# Fitting a minibinder to a DUF3630 protein

Exposed aromatic rings invite a nonpolar partner, while charged side chains and open backbone need polar partners to replace their water. This site on a DUF3630 family protein from Gammaproteobacteria presents them side by side, mostly on loops.

Target sequence: MSWMPISKDALENEIASQCKDISDEELAYFNKIRVPLESVKIERWGNTESGFVVAKVGATIIFYEDIEEGFEITELNEQGAISDYGASQFTLQQVINQLRASTS

Starting minibinder, 88 residues: QLLDSIRSFSANLKVELRDADGNTTRIEDLVEVTADDREDKAWMYFPDLGIEIQITLTFYEMIREQVDAGKEPKISLGPNPSNVRRRQ

All structures and binding effects described here are predicted by computer; none comes from an experiment. Each candidate is made from the parent sequence, the best design so far, and compared with it. Changes are always in the binder.

## The helix face and the paired strand

The first candidate carries F59→L, in a helix where phenylalanine rests against the target's I67, E68 and A87. It underperforms in silico. Leucine keeps target E68 and reaches W45 but loses I67 and A87, suggesting that a ring spans this surface better.

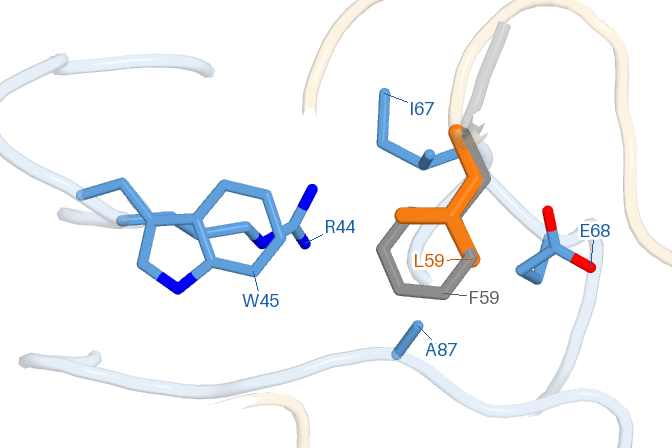
F59→L beside target R44, W45, I67, E68 and A87, with the old side chain gray, the new one orange and target residues blue. The close-ups each come from a single predicted structure, whose polar contacts are dashed; the discussion ignores those that don't recur across predictions.

F59→Y alters the same ring, together with P73→A at a loop proline lying on target W45. The pair is predicted to be harmless but no help, and the parent sequence stays. Tyrosine keeps the phenylalanine's partners, consistent with an aromatic preference, while alanine lets go of W45.

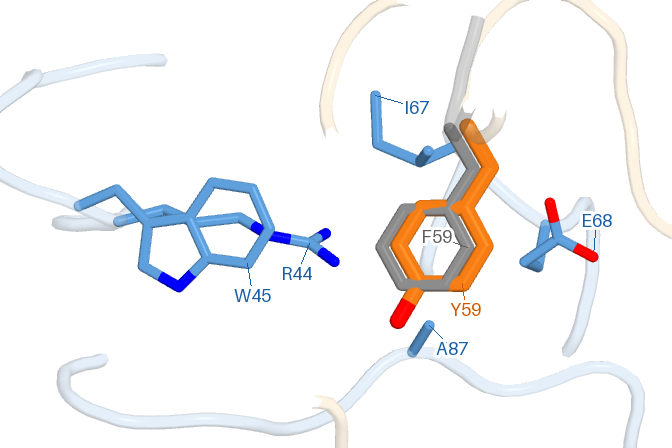
F59→Y among target R44, W45, I67, E68 and A87.

T58→V replaces a helix threonine touching target W3 and I67, and P79→V a loop proline that only grazes target Q89 and F90. This candidate is superior by the score and becomes the parent sequence. Both valines keep those contacts, while binder T56 gains target E69 and binder L77 gains target E68. A less polar helix face or a freer loop could be responsible.

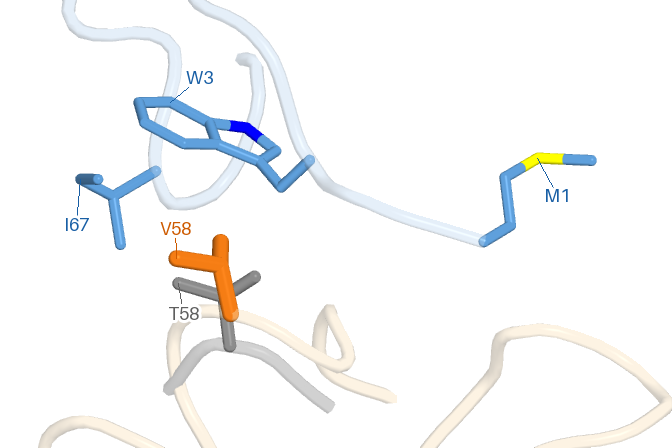
T58→V next to target M1, W3 and I67.

Next come R18→P and L77→F, both in strands. The arginine forms a salt bridge with target E72, hydrogen-bonds to the A87 backbone and touches F90; the leucine lies against target E68, A87 and Q89. The result is a predicted loss, and both are dropped. Proline merely brushes F90, and phenylalanine loses E68. The missing arginine bonds are a plausible cause, though either change could contribute.

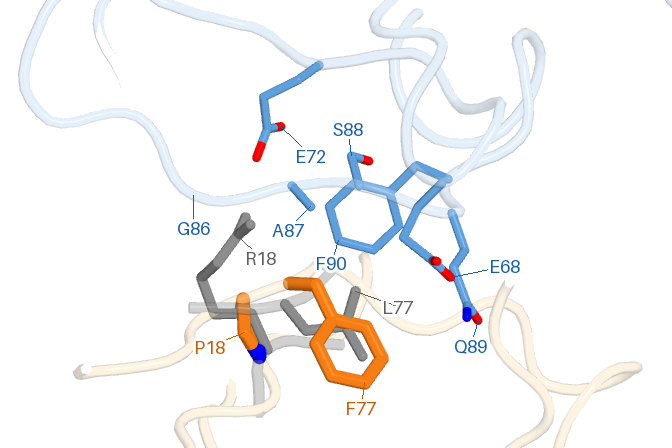
L77→F and R18→P with target E68, E72 and G86 through F90.

K14→P and T25→I alter strand positions with no lasting target contact, while Q54→E alters one whose backbone bonds to target Q89. The candidate ties in silico and is set aside. Glutamate keeps that bond, as expected of a main-chain interaction.

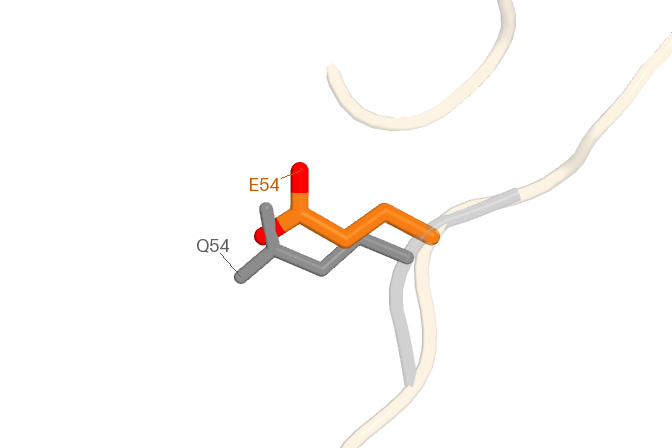
The binder's Q54→E change in close-up.

N80→I replaces a loop asparagine that leans on target Q89 and hydrogen-bonds with it. Predicted to be neutral, it is not kept. Isoleucine retains the bond from its own backbone, loses the one to Q89's backbone and adds contact with target F90, perhaps an even trade.

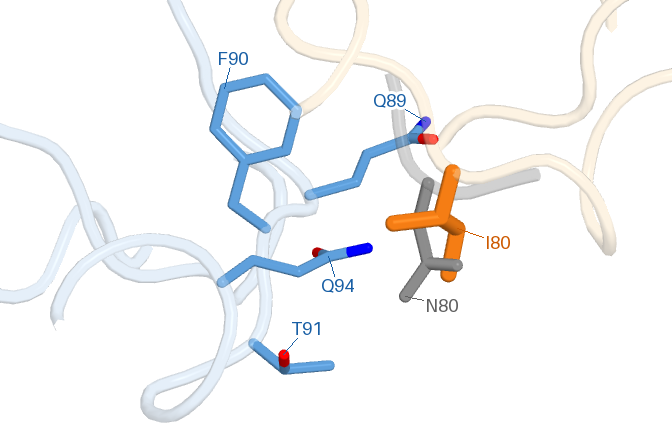
N80→I near target Q89, F90, T91 and Q94.

I63→F changes a helix residue resting on target W45, and G78→V a strand glycine paired backbone to backbone with target A87 and Q89. The predicted loss is large, and neither is retained. Phenylalanine hardly reaches W45. Valine preserves the pairing and presses on target S88 and F90, while binder R18, A20 and T56 lose contacts with target A87, Q94 and E69, respectively. Added bulk at either position may shift the binder's seating.

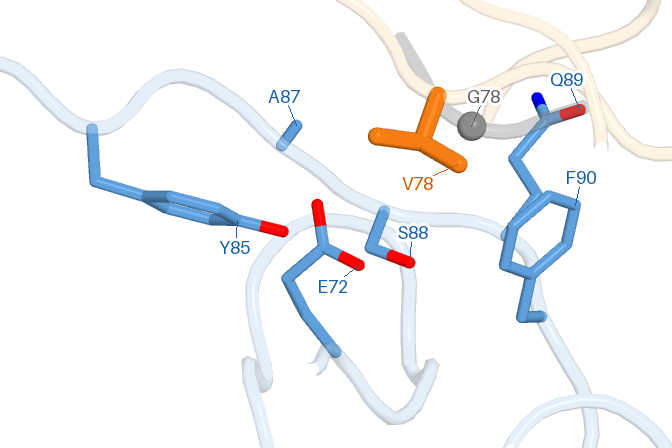
G78→V amid target E72, Y85 and A87 through F90.

## The rim near the target's F90

D19→A removes a strand carboxylate that scarcely meets target F90. The score is about level, so aspartate stays. Alanine is just as peripheral, and the charge appears dispensable.

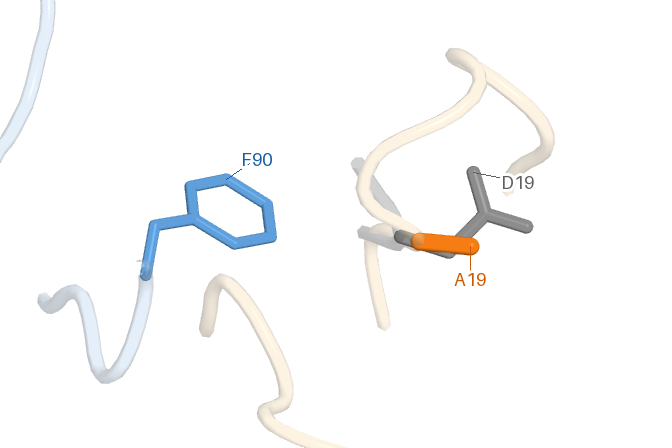
D19→A beside target F90.

A20→P, at a loop alanine touching target Q94, comes with I27→S, which has no steady target partner, and Q54→A, at the backbone bond to target Q89. The candidate outperforms the parent sequence in silico, and all three carry forward. Proline keeps Q94, adds target F90 and makes a backbone hydrogen bond to target Q98; contacts at the other two positions are unchanged. Elsewhere, binder F59 gains target W45, while the recently added contacts of binder T56 and L77 lapse. Proline may hold the loop in a useful shape, but its effect is not isolated.

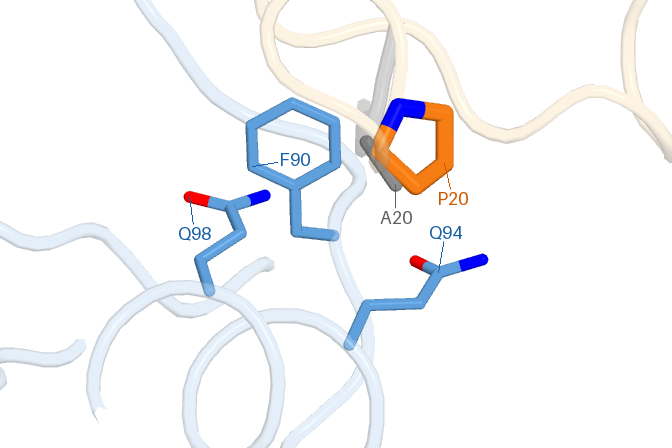
A20→P with target F90, Q94 and Q98.

## Around the target's acidic loop and tryptophans

I55→A shortens a strand residue lying on target E68, and L77→E puts a charge where leucine touches target A87 and Q89. There is no clear predicted gain or loss, and the parent sequence stands. Alanine largely withdraws. Glutamate keeps the leucine's contacts and hydrogen-bonds to Q89, which may offset sitting against the like-charged E68.

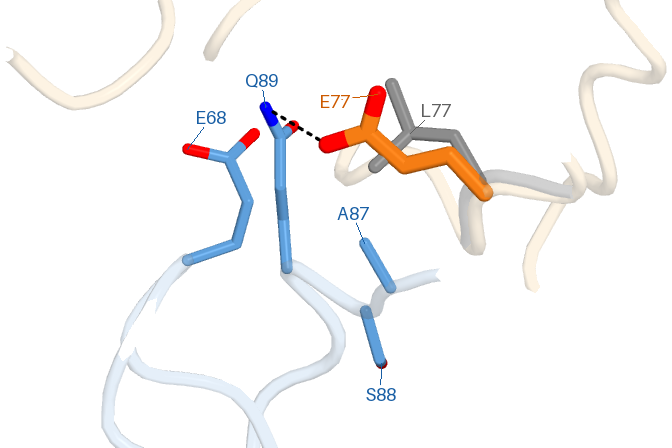
L77→E near target E68, A87, S88 and Q89.

M62→E, Q66→W and I75→F all replace residues contacting target W45, with the methionine also touching target R44 and I67. Together they are predicted to be harmless, without earning a place. Glutamate forms a salt bridge with R44 but lies near the negative target E49. Both new rings meet W45, while binder I63, P73 and K74 lose it, so the exchanges may cancel.

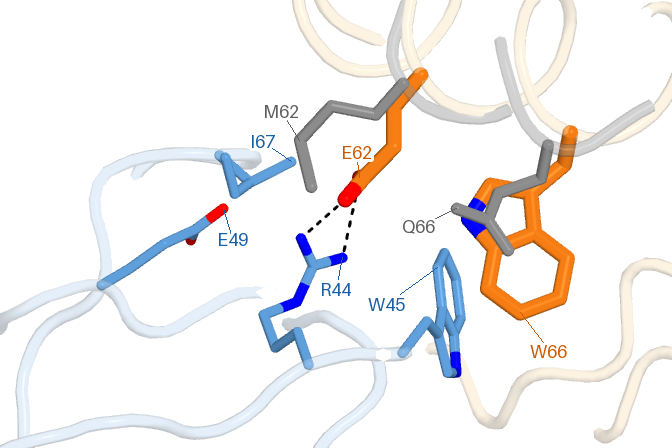
M62→E and Q66→W with target R44, W45, E49 and I67.

V58→T restores threonine where valine sits against target W3 and I67. The two are comparable by the score, and valine remains. Their contacts match, suggesting that the earlier gain owed more to P79→V, although the surrounding sequence now differs.

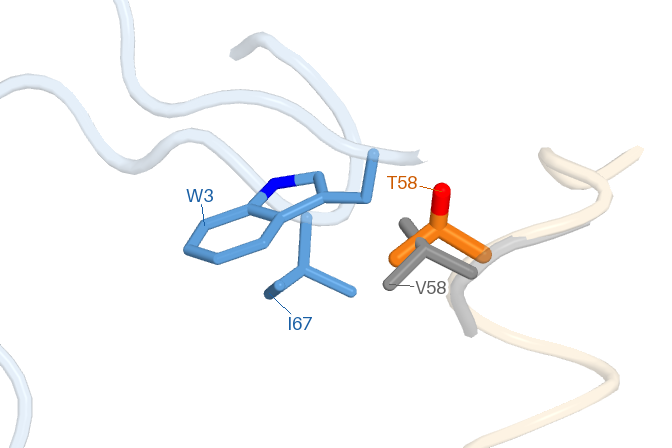
V58→T against target W3 and I67.

I53→V trims a strand residue in glancing contact with target Q89. It makes little difference in silico and is not adopted. Valine is equally marginal, so the lost methyl group probably did little at the interface.

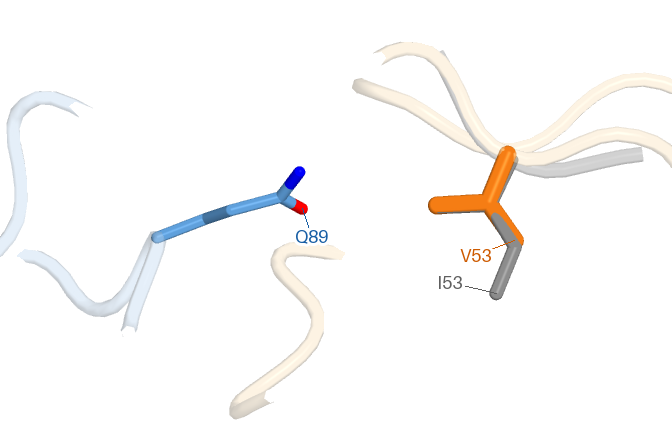
I53→V near target Q89.

V79→I enlarges the loop residue skimming target Q89 and F90. The prediction is neutral, leaving valine in place. Isoleucine engages them no further, which fits the idea that backbone freedom matters more than packing here.

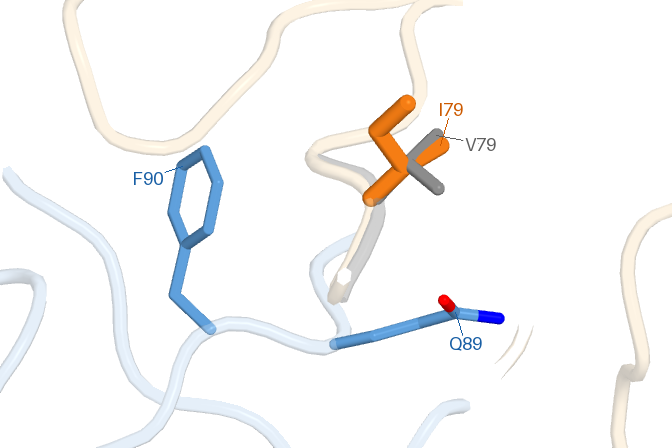
V79→I beside target Q89 and F90.

M62→R introduces a positive charge where methionine lies across target R44, W45 and I67. The change is predicted to be helpful and joins the parent sequence. Arginine keeps W45, gives up I67 and forms a salt bridge with target E49, despite the nearby positive R44. Binder T56 and L77 regain target E69 and E68, while binder F59 and K74 lose W45. Arginine's advantage may lie in pairing a charge while still covering the ring, which glutamate here did not do.

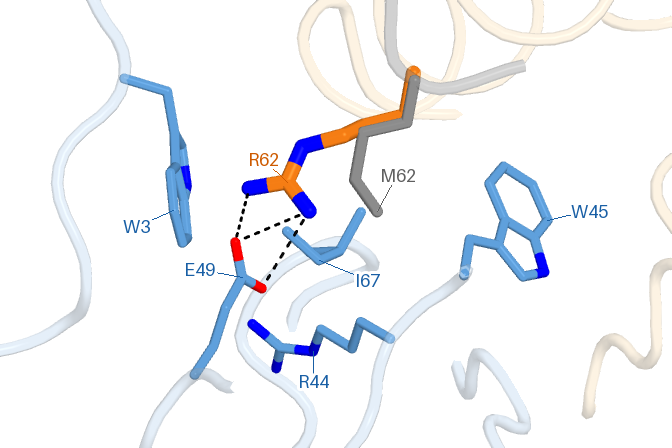
M62→R among target W3, R44, W45, E49 and I67.

## The strand edge and the neighbouring helix

S76→I changes a strand serine whose backbone pairs with that of target A87. The candidate holds level in silico, and serine stays. Isoleucine preserves the pairing and touches target G86, while binder R18 trades its A87 hydrogen bond for contact with target F90, apparently to no net benefit.

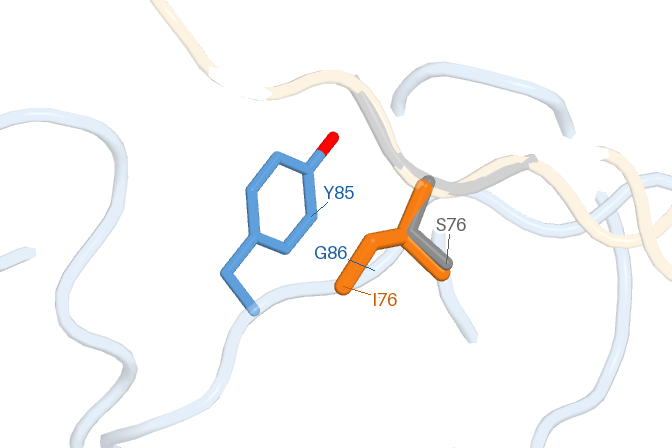
S76→I next to target Y85 and G86.

V58→M lengthens the residue on target W3 and I67, while Q66→V and P73→M replace two that touch target W45. The combination is inferior by the score and is discarded. Both methionines keep their predecessors' partners, but valine barely reaches W45, binder I63 and I75 lose it, and binder L77 loses target E68. Looser packing around W45 is a likely cause, though no single change can be blamed.

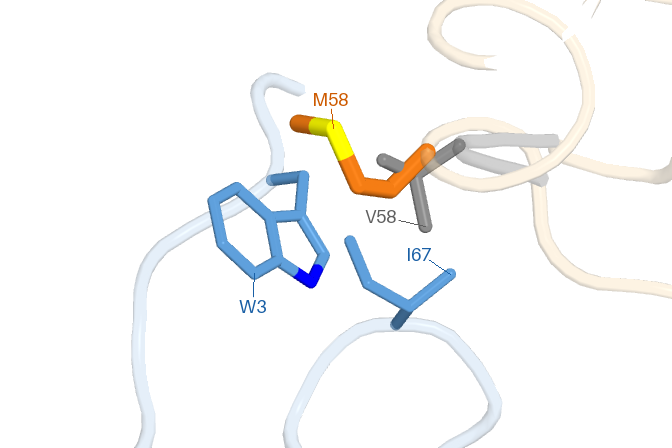
V58→M beside target W3 and I67.

## The whole interface

The best design carries A20→P, I27→S, Q54→A, T58→V, M62→R and P79→V. It is far superior to the start by the score, and its interface is predicted with confidence.

Final sequence: QLLDSIRSFSANLKVELRDPDGNTTRSEDLVEVTADDREDKAWMYFPDLGIEIAITLVFYERIREQVDAGKEPKISLGVNPSNVRRRQ

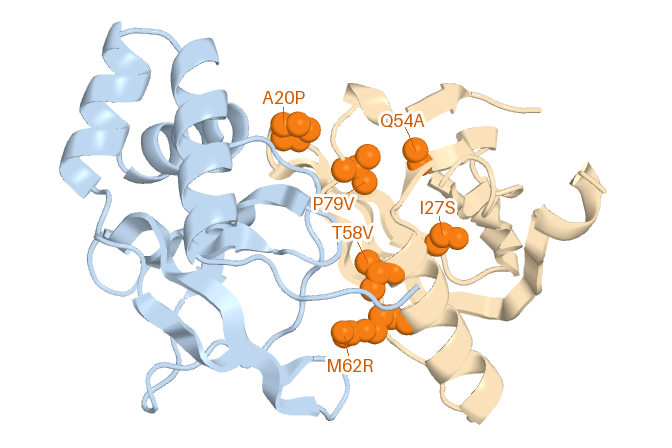
The final complex, with the target pale blue, the binder pale orange and side chains that differ from the start as orange spheres.

The predictions favor a binder whose strand pairs with target A87 and Q89 through the backbone at positions 76 and 78, with binder R18 bridging to target E72 and binder T56 hydrogen-bonding to target I67 and E68. On the helix, they favor valine or threonine at 58, an aromatic ring at 59, and a long, positive side chain at 62 that reaches target E49. Binder I63, Q66, P73 and I75 complete the packing around target W45. In the loops, proline at 20 and valine or isoleucine at 79 suit the models, though neither position's benefit is isolated.

The predictions argue against leucine at 59. Less certainly, because the changes came in groups, they also disfavor extra bulk at 63 and 78, proline at 18 with phenylalanine at 77, and combinations that loosen the hold on target W45 without offering contacts in return.